Substitutions in a minibinder against an Anaerococcus heavy metal-associated domain protein

A phenylalanine on a surface loop, with a leucine beside it, was the most distinctive residue of the site on this target, a heavy metal-associated domain protein from Anaerococcus. The binder was a helical minibinder of 86 residues. None of its variants was made or tested, and all structures and outcomes were computed.

Target sequence: MKKKFKIEGLLCANCGNKIEEEIKNLAGVNDANVSFLTEKVKLDLADDANVDEILDMCNKIADKIEPGSKIISK

Starting binder sequence: SEAEKDMAKLMENPENAKVVIRIAAKLRKLVEERLDALKADPSEKKIQAVVKEMEAVIDKEAAGSDERIRILFKKYAPKLIKEMLN

Predicted starting complex, target first:
């Protein structure tokens, strides 16, 4: 299943690339794209993935790599 | 992506990073203001009109800065529009 989110506070394109790579390694994540230019996060998740748990892990990654960044759940 | 890698290299210089962040924010706002119209009529002519507006902003904001900033933002301007439409 495909999910789209906004990332706020991403001020470093290299940090965006690092966040993307770490998210790709999460269980239940088939693919990820994090864009500094558009401020979008696109996730391709396993059909049985727990989206809320994956978002929590993604935000821990974002905070570690770029403190002050946050992936916004609507 | 190629765009994100190119921008990351430019942003290693803090002066370049300030300019890149400012231009990126202005271009996102410009495209956002035109998204409704582009979604209603995504013709190539309308997309190119927005690209020309983006290029004017890039030229103005990158003046006196590293030439690579202008070149890369102009190279990736159409991609920014396409990604924001999705």
């Amino acid at each position: 299943m495909k999910k789209k989110f906004k990332i706020e506070g991403l001020l470093c394109a290299n940090c965006g690339n690092k966040i993307e790579e770490e998210i790709k390694n999460l269980a239940g994540v088939n693919d990820a794209n994090v864009s500094f230019l558009t401020e979008k996060v696109k996730l391709d998740l396993a059909d049985d993935a727990n989206v809320d748990e994956i978002l929590d892990m993604c935000n821990k990654i974002a905070d570690k790599i770029e403190p002050g960044s946050k992936i916004i759940s609507k | 992506s190629e765009a994100e890698k190119d921008m990351a290299k430019l942003m290693e210089n803090p002066e370049n990073a300030k300019v890149v962040i400012r231009i990126a924010a202005k271009l996102r706002k410009l495209v956002e203001e035109r998204l409704d119209a582009l979604k209603a009529d995504p013709s190539e002519k309308k997309i190119q009109a927005v690209v020309k507006e983006m290029e004017a902003v890039i030229d103005k904001e990158a003046a006196g800065s590293d030439e690579r900033i202008r070149i890369l933002f102009k190279k990736y301007a159409p991609k920014l529009i396409k990604e924001m439409l999705n």

In the starting model, binder M11, V20, I21 and A24 surrounded that phenylalanine, target F36, while binder M7 and F73 lay against target L37. Binder E4 and R28 hydrogen-bonded to the loop's backbone. Each trial was compared with the reference, meaning the best design up to that point.

Trial 1 made the substitution F73→V in binder helix 4, and predicted affinity was far lower. The phenylalanine had rested against target L37. Valine is also hydrophobic but much shorter, so it may have failed to reach the leucine. The variant could not be placed reliably on the target, which left that explanation unchecked.

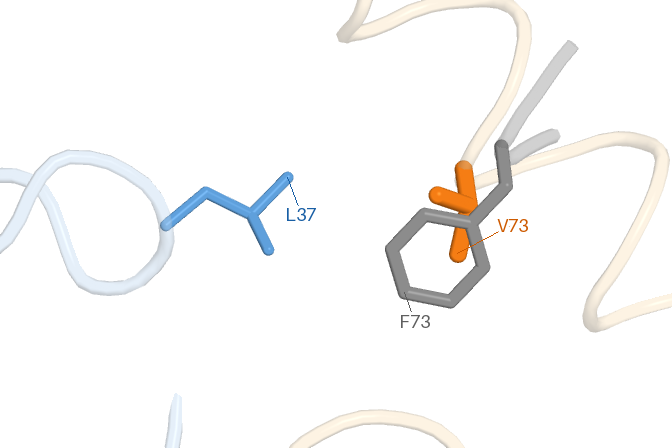
Binder F73→V beside target L37, with the old side chain in gray, the new one in orange and the target in blue. The close-ups each come from a single predicted structure, whose polar contacts are dashed; a bond that most other predictions lack is treated as absent in the text.

Trial 2 combined E4→S, F73→W and N86→Y, giving a design less likely to bind, by the model. In the reference, binder E4 had hydrogen-bonded to target S35 and the loop backbone, F73 had covered target L37, and the terminal N86 had made a backbone hydrogen bond to target K40. No dependable bound structure emerged, and the loss could not be assigned to any one substitution.

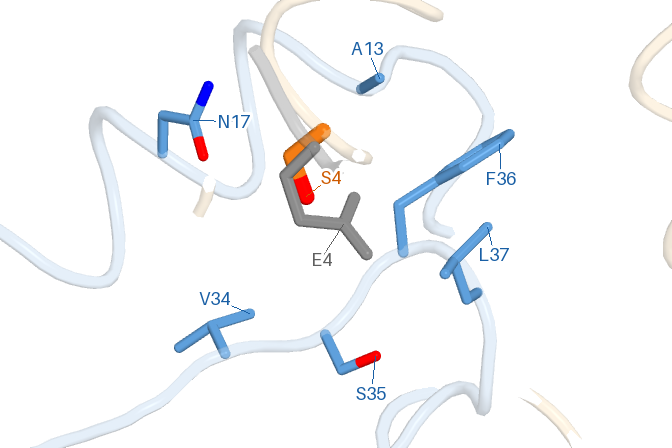
Binder E4→S with target A13, N17 and V34 through L37.

Trial 3 tried E4→N alone, in helix 1, and predicted affinity rose sharply. The glutamate had bonded to target S35 and the backbone of F36 and L37. Asparagine instead bonded to the backbone of target V34 and F36, and to N17 on the target's helix. Its neutral amide both donates and accepts hydrogen bonds, which probably suited it to bridging these parts of the site. Binder S1, M7 and Y76 gained contacts with target N17, F36 and L37 respectively, while binder I21 and A24 lost theirs with F36. This variant became the reference.

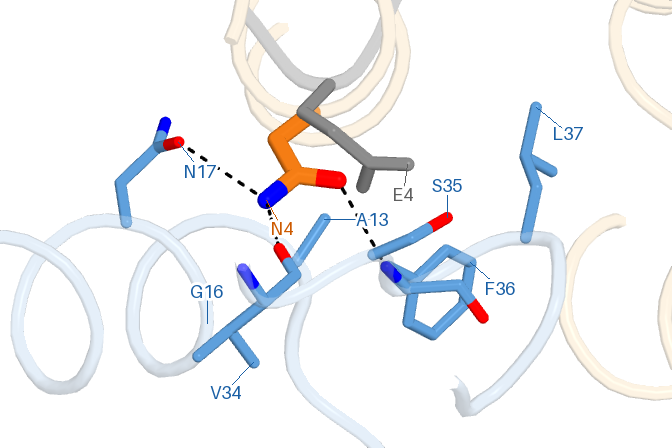
Binder E4→N among target N17, V34, S35, F36 and L37.

In trial 4, L35→I in binder helix 2 left predicted affinity about the same. Neither side chain kept a lasting contact with the target, so a neutral result was unsurprising, although binder L80 did gain a contact with target L37. The substitution was not kept.

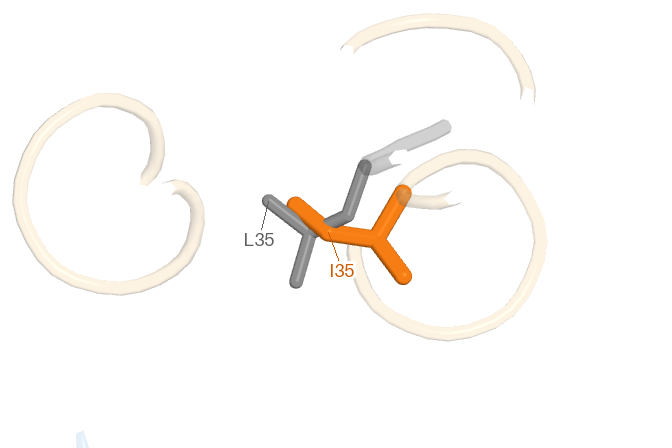
Binder L35→I, with no target residue near enough to be drawn.

With A8→V in helix 1, the trial 5 design was far less likely to bind, by the model. Both side chains sat against target A13 and N14, but with valine present, binder M7 lost its contact with target F36. Alanine lets helices approach closely, and the extra bulk may have held helix 1 away from the site. Alanine stayed.

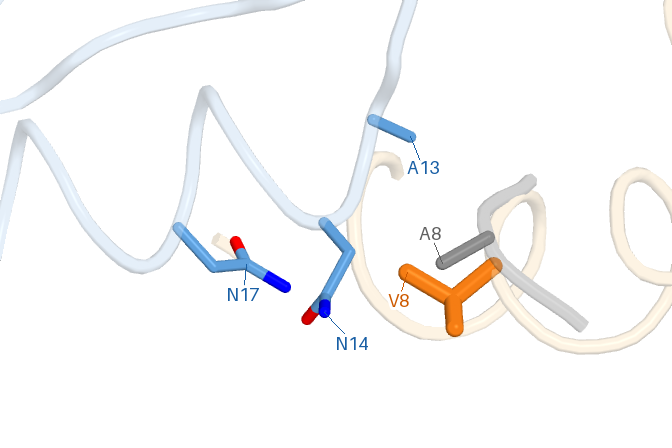
Binder A8→V facing target A13, N14 and N17.

Trial 6 introduced Y76→I in helix 4, and predicted affinity fell steeply. Isoleucine still touched target L37, as tyrosine had, and binder L80 joined it there. However, binder F73 lost that leucine, and binder E83 lost a hydrogen bond to target S35. The broad aromatic ring may have helped seat the whole helix, and it was retained.

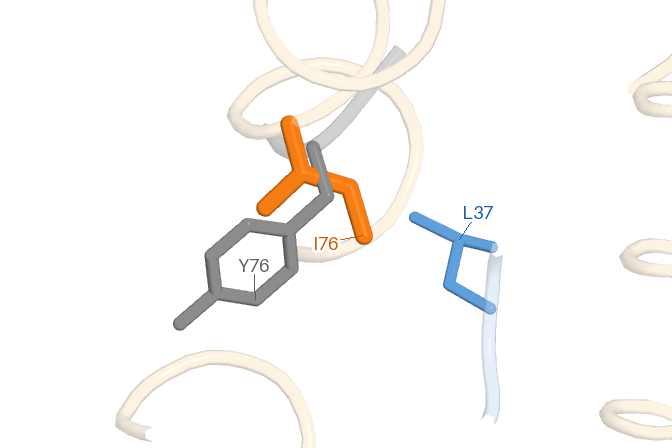
Binder Y76→I next to target L37.

Trial 7 made L80→I, a turn further along helix 4, and predicted affinity was higher. Leucine had only grazed target L37 and T38, whereas isoleucine nestled against both. These isomers differ in where they branch, and isoleucine's bulk near the backbone probably fitted the loop better. The substitution was carried forward.

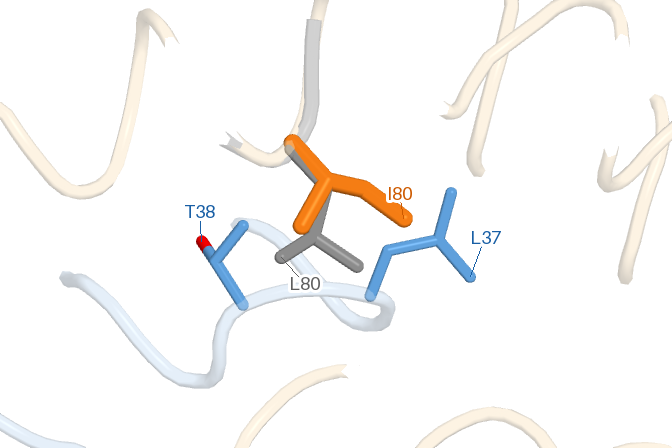
Binder L80→I with target L37 and T38.

In trial 8, K5→T in helix 1 made the design more likely to bind, by the model. The long, flexible lysine had hardly met target N17, while threonine hydrogen-bonded to it. A short side chain loses little freedom in making such a bond, which may have outweighed the loss of a backbone hydrogen bond from binder S1 to target E20. T5 entered the reference.

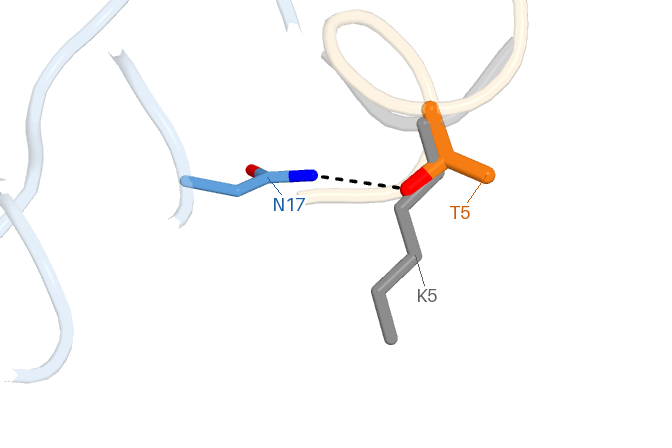
Binder K5→T beside target N17.

Trial 9 brought together N4→V, M7→I and N86→Q, and predicted affinity was much lower. Valine touched target A13 and N17 but could not replace the asparagine's hydrogen bonds. Isoleucine kept the methionine's contact with target F36 and lost L37. Glutamine bonded to target K4 and K42, which binder N86 had merely brushed. Binder S1 and T5 also lost their bonds to target N17, and binder A8 left target A13. Disruption of the polar network around helix 1 was a plausible cause, though no substitution was isolated. All were discarded.

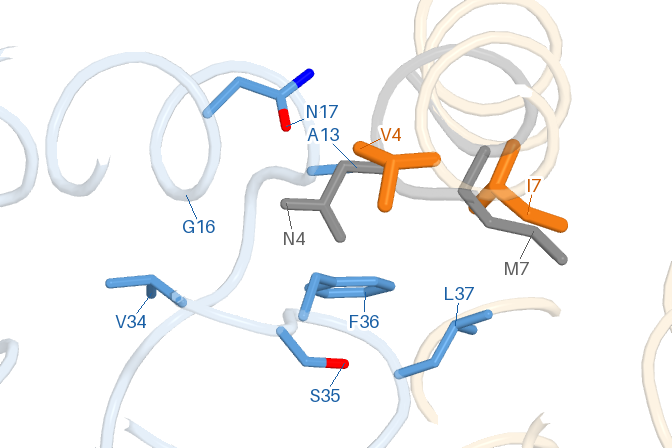
Binder N4→V and M7→I with target A13, N17, V34, F36 and L37.

Trial 10, R28→N in helix 2, lowered predicted affinity. Arginine had stretched along target L37, T38 and E39, bonding to the backbone of F36 and L37 and forming a salt bridge with E39. Asparagine kept only the bond to L37 and a contact with T38. It apparently lacked the reach and positive charge to engage the whole loop, and R28 remained.

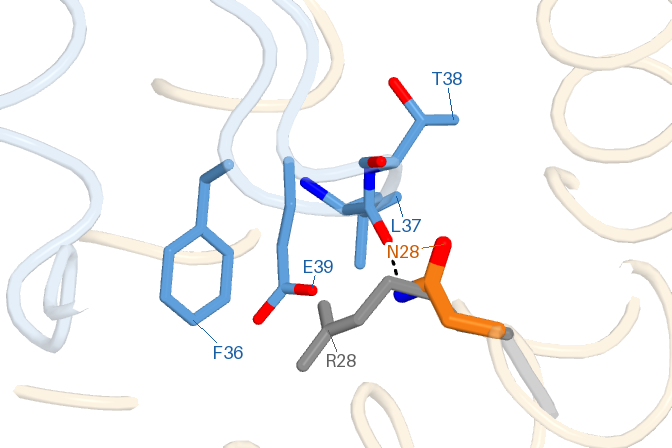
Binder R28→N along target F36, L37, T38 and E39.

Trial 11 combined M11→Q, K79→M and E83→V, and the model rated the design more likely to bind. In helix 1, glutamine traded the methionine's contact with target F36 for hydrogen bonds to the backbone of target L11 and A13. In helix 4, M79 reached target L37, where lysine had made no stable contact. V83 gave up the glutamate's bonds to target S35 and T38 and lay against T38 and K40. Binder A24 also regained target F36. Both backbone bonding and added hydrophobic cover could have helped, but their shares were unknown. All three substitutions were carried forward.

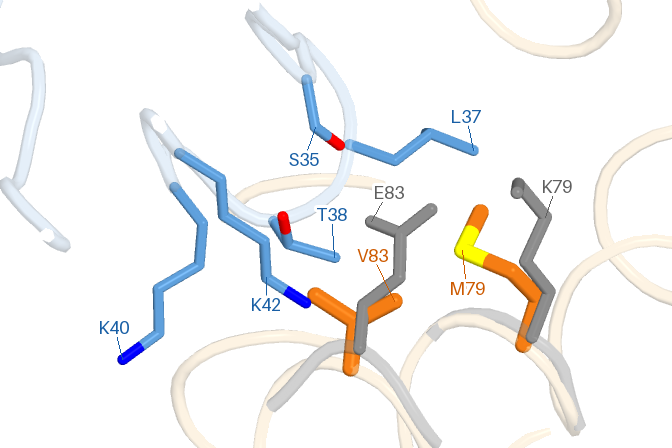
Binder E83→V and K79→M with target S35, L37, T38, K40 and K42.

With N4→H in trial 12, predicted affinity was lower. Histidine bonded to target S35 and the backbone of F36 and L37, much as the original glutamate had, and abandoned the asparagine's bonds to target N17 and V34. Binder S1 and T5 lost target N17 too, and binder M7 lost target F36 as I21 gained it. This supported the inference that bridging to the target's helix mattered more than bonding beside the loop alone. N4 was kept.

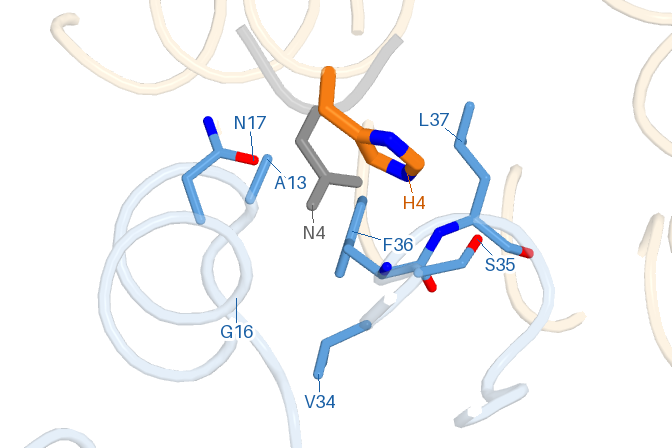
Binder N4→H among target N17, V34, S35, F36 and L37.

Trial 13 placed N86→S at the binder's C-terminus, with little change in predicted affinity. Serine preserved the backbone hydrogen bond to target K4 that asparagine made in this reference, and added a bond to target K42. At a chain end, mobility and competing water probably made the extra bond worth little. The reference stood.

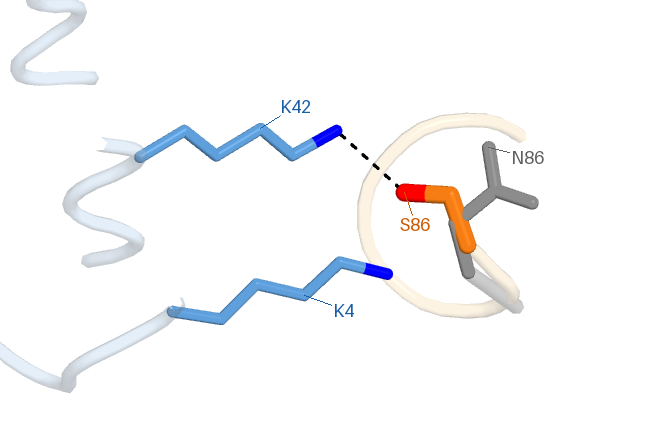
Binder N86→S near target K4 and K42.

After Q11→I in trial 14, the design was far less likely to bind, by the model. Isoleucine touched target C12, but its side chain could not supply the glutamine's bonds to the backbone of target L11 and A13. Binder A24 lost target F36, and binder R28 lost its bond to that residue's backbone and its packing against target L37. The result suggested that glutamine helped position the binder, so it stayed, although this trial did not compare it with the original methionine.

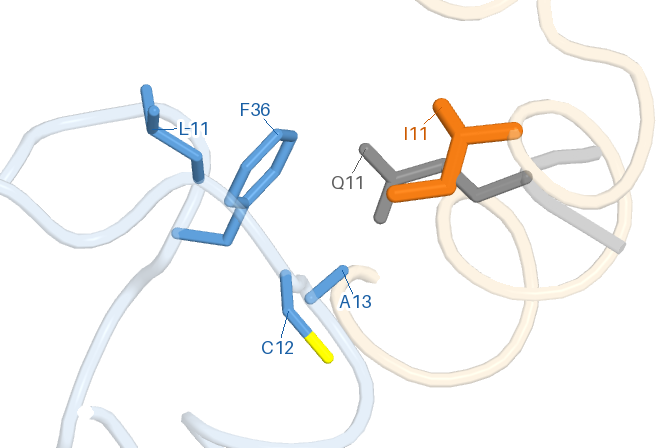
Binder Q11→I with target L11, C12, A13 and F36.

Trial 15 tried I80→V, and predicted affinity held roughly level. Valine met target L37 and T38 just as isoleucine had, suggesting that the extra carbon contributed little. The reference kept isoleucine.

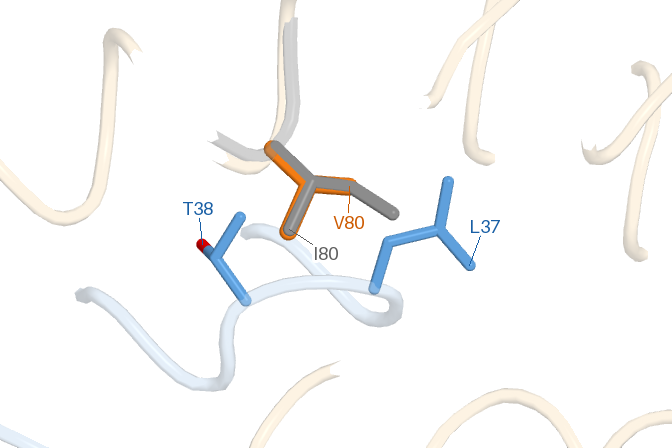
Binder I80→V beside target L37 and T38.

In trial 16, I80→T gave a design about as likely to bind as the reference, by the model. Threonine kept the contact with target T38, but both it and binder M79 lost target L37. Isoleucine, valine and threonine all branch at the beta carbon and leucine does not, so shape may have counted for more than hydrophobicity here. The reference was unchanged.

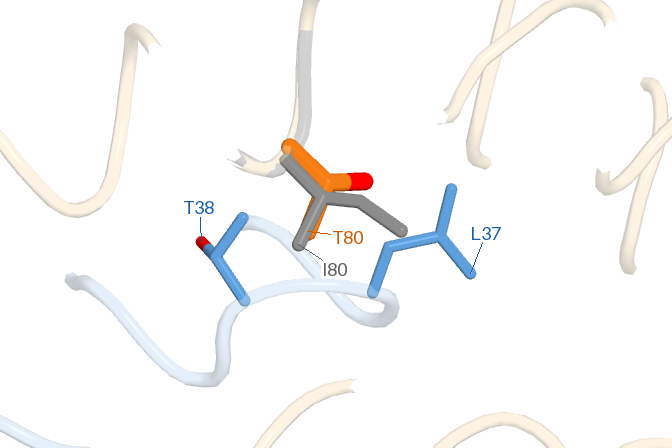
Binder I80→T beside target L37 and T38.

The best design overall came from trial 11, with far higher predicted affinity than the start and a confidently modelled interface. It carried E4→N, K5→T, M11→Q, K79→M, L80→I and E83→V.

Final binder sequence: SEANTDMAKLQENPENAKVVIRIAAKLRKLVEERLDALKADPSEKKIQAVVKEMEAVIDKEAAGSDERIRILFKKYAPMIIKVMLN

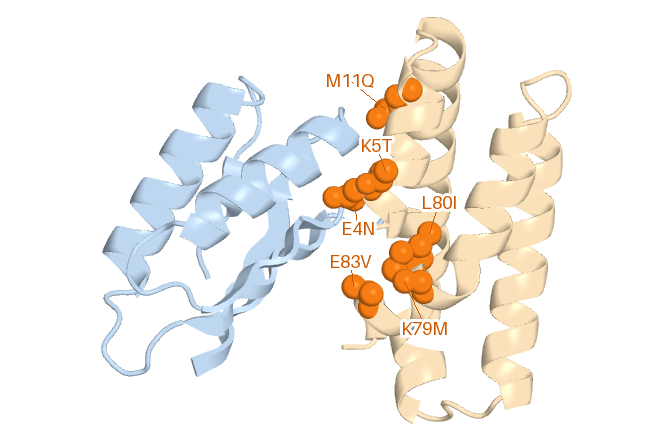
The final complex, with the target in pale blue, the binder in pale orange and the side chains that differ from the start as orange spheres.

The predictions favored a binder that enclosed the target's loop in hydrophobic side chains. Binder M7, V20 and A24 covered target F36, binder M7, F73, Y76, M79 and I80 covered target L37, and binder I80, V83 and M84 met target T38. The aromatic residues at binder positions 73 and 76 fared much better than smaller aliphatic ones, position 80 suited a beta-branched residue, and position 8 suited a small alanine.

Around that patch, the predictions favored well-placed polar groups on the binder: N4 bridging target N17 and the backbone of V34 and F36, T5 bonding to target N17, Q11 holding the backbone of target L11 and A13, and R28 reaching along the loop to target E39. They argued against adding bulk at binder position 8, shortening R28, putting isoleucine at 11, or choosing a residue at 4 that gave up the bond to target N17.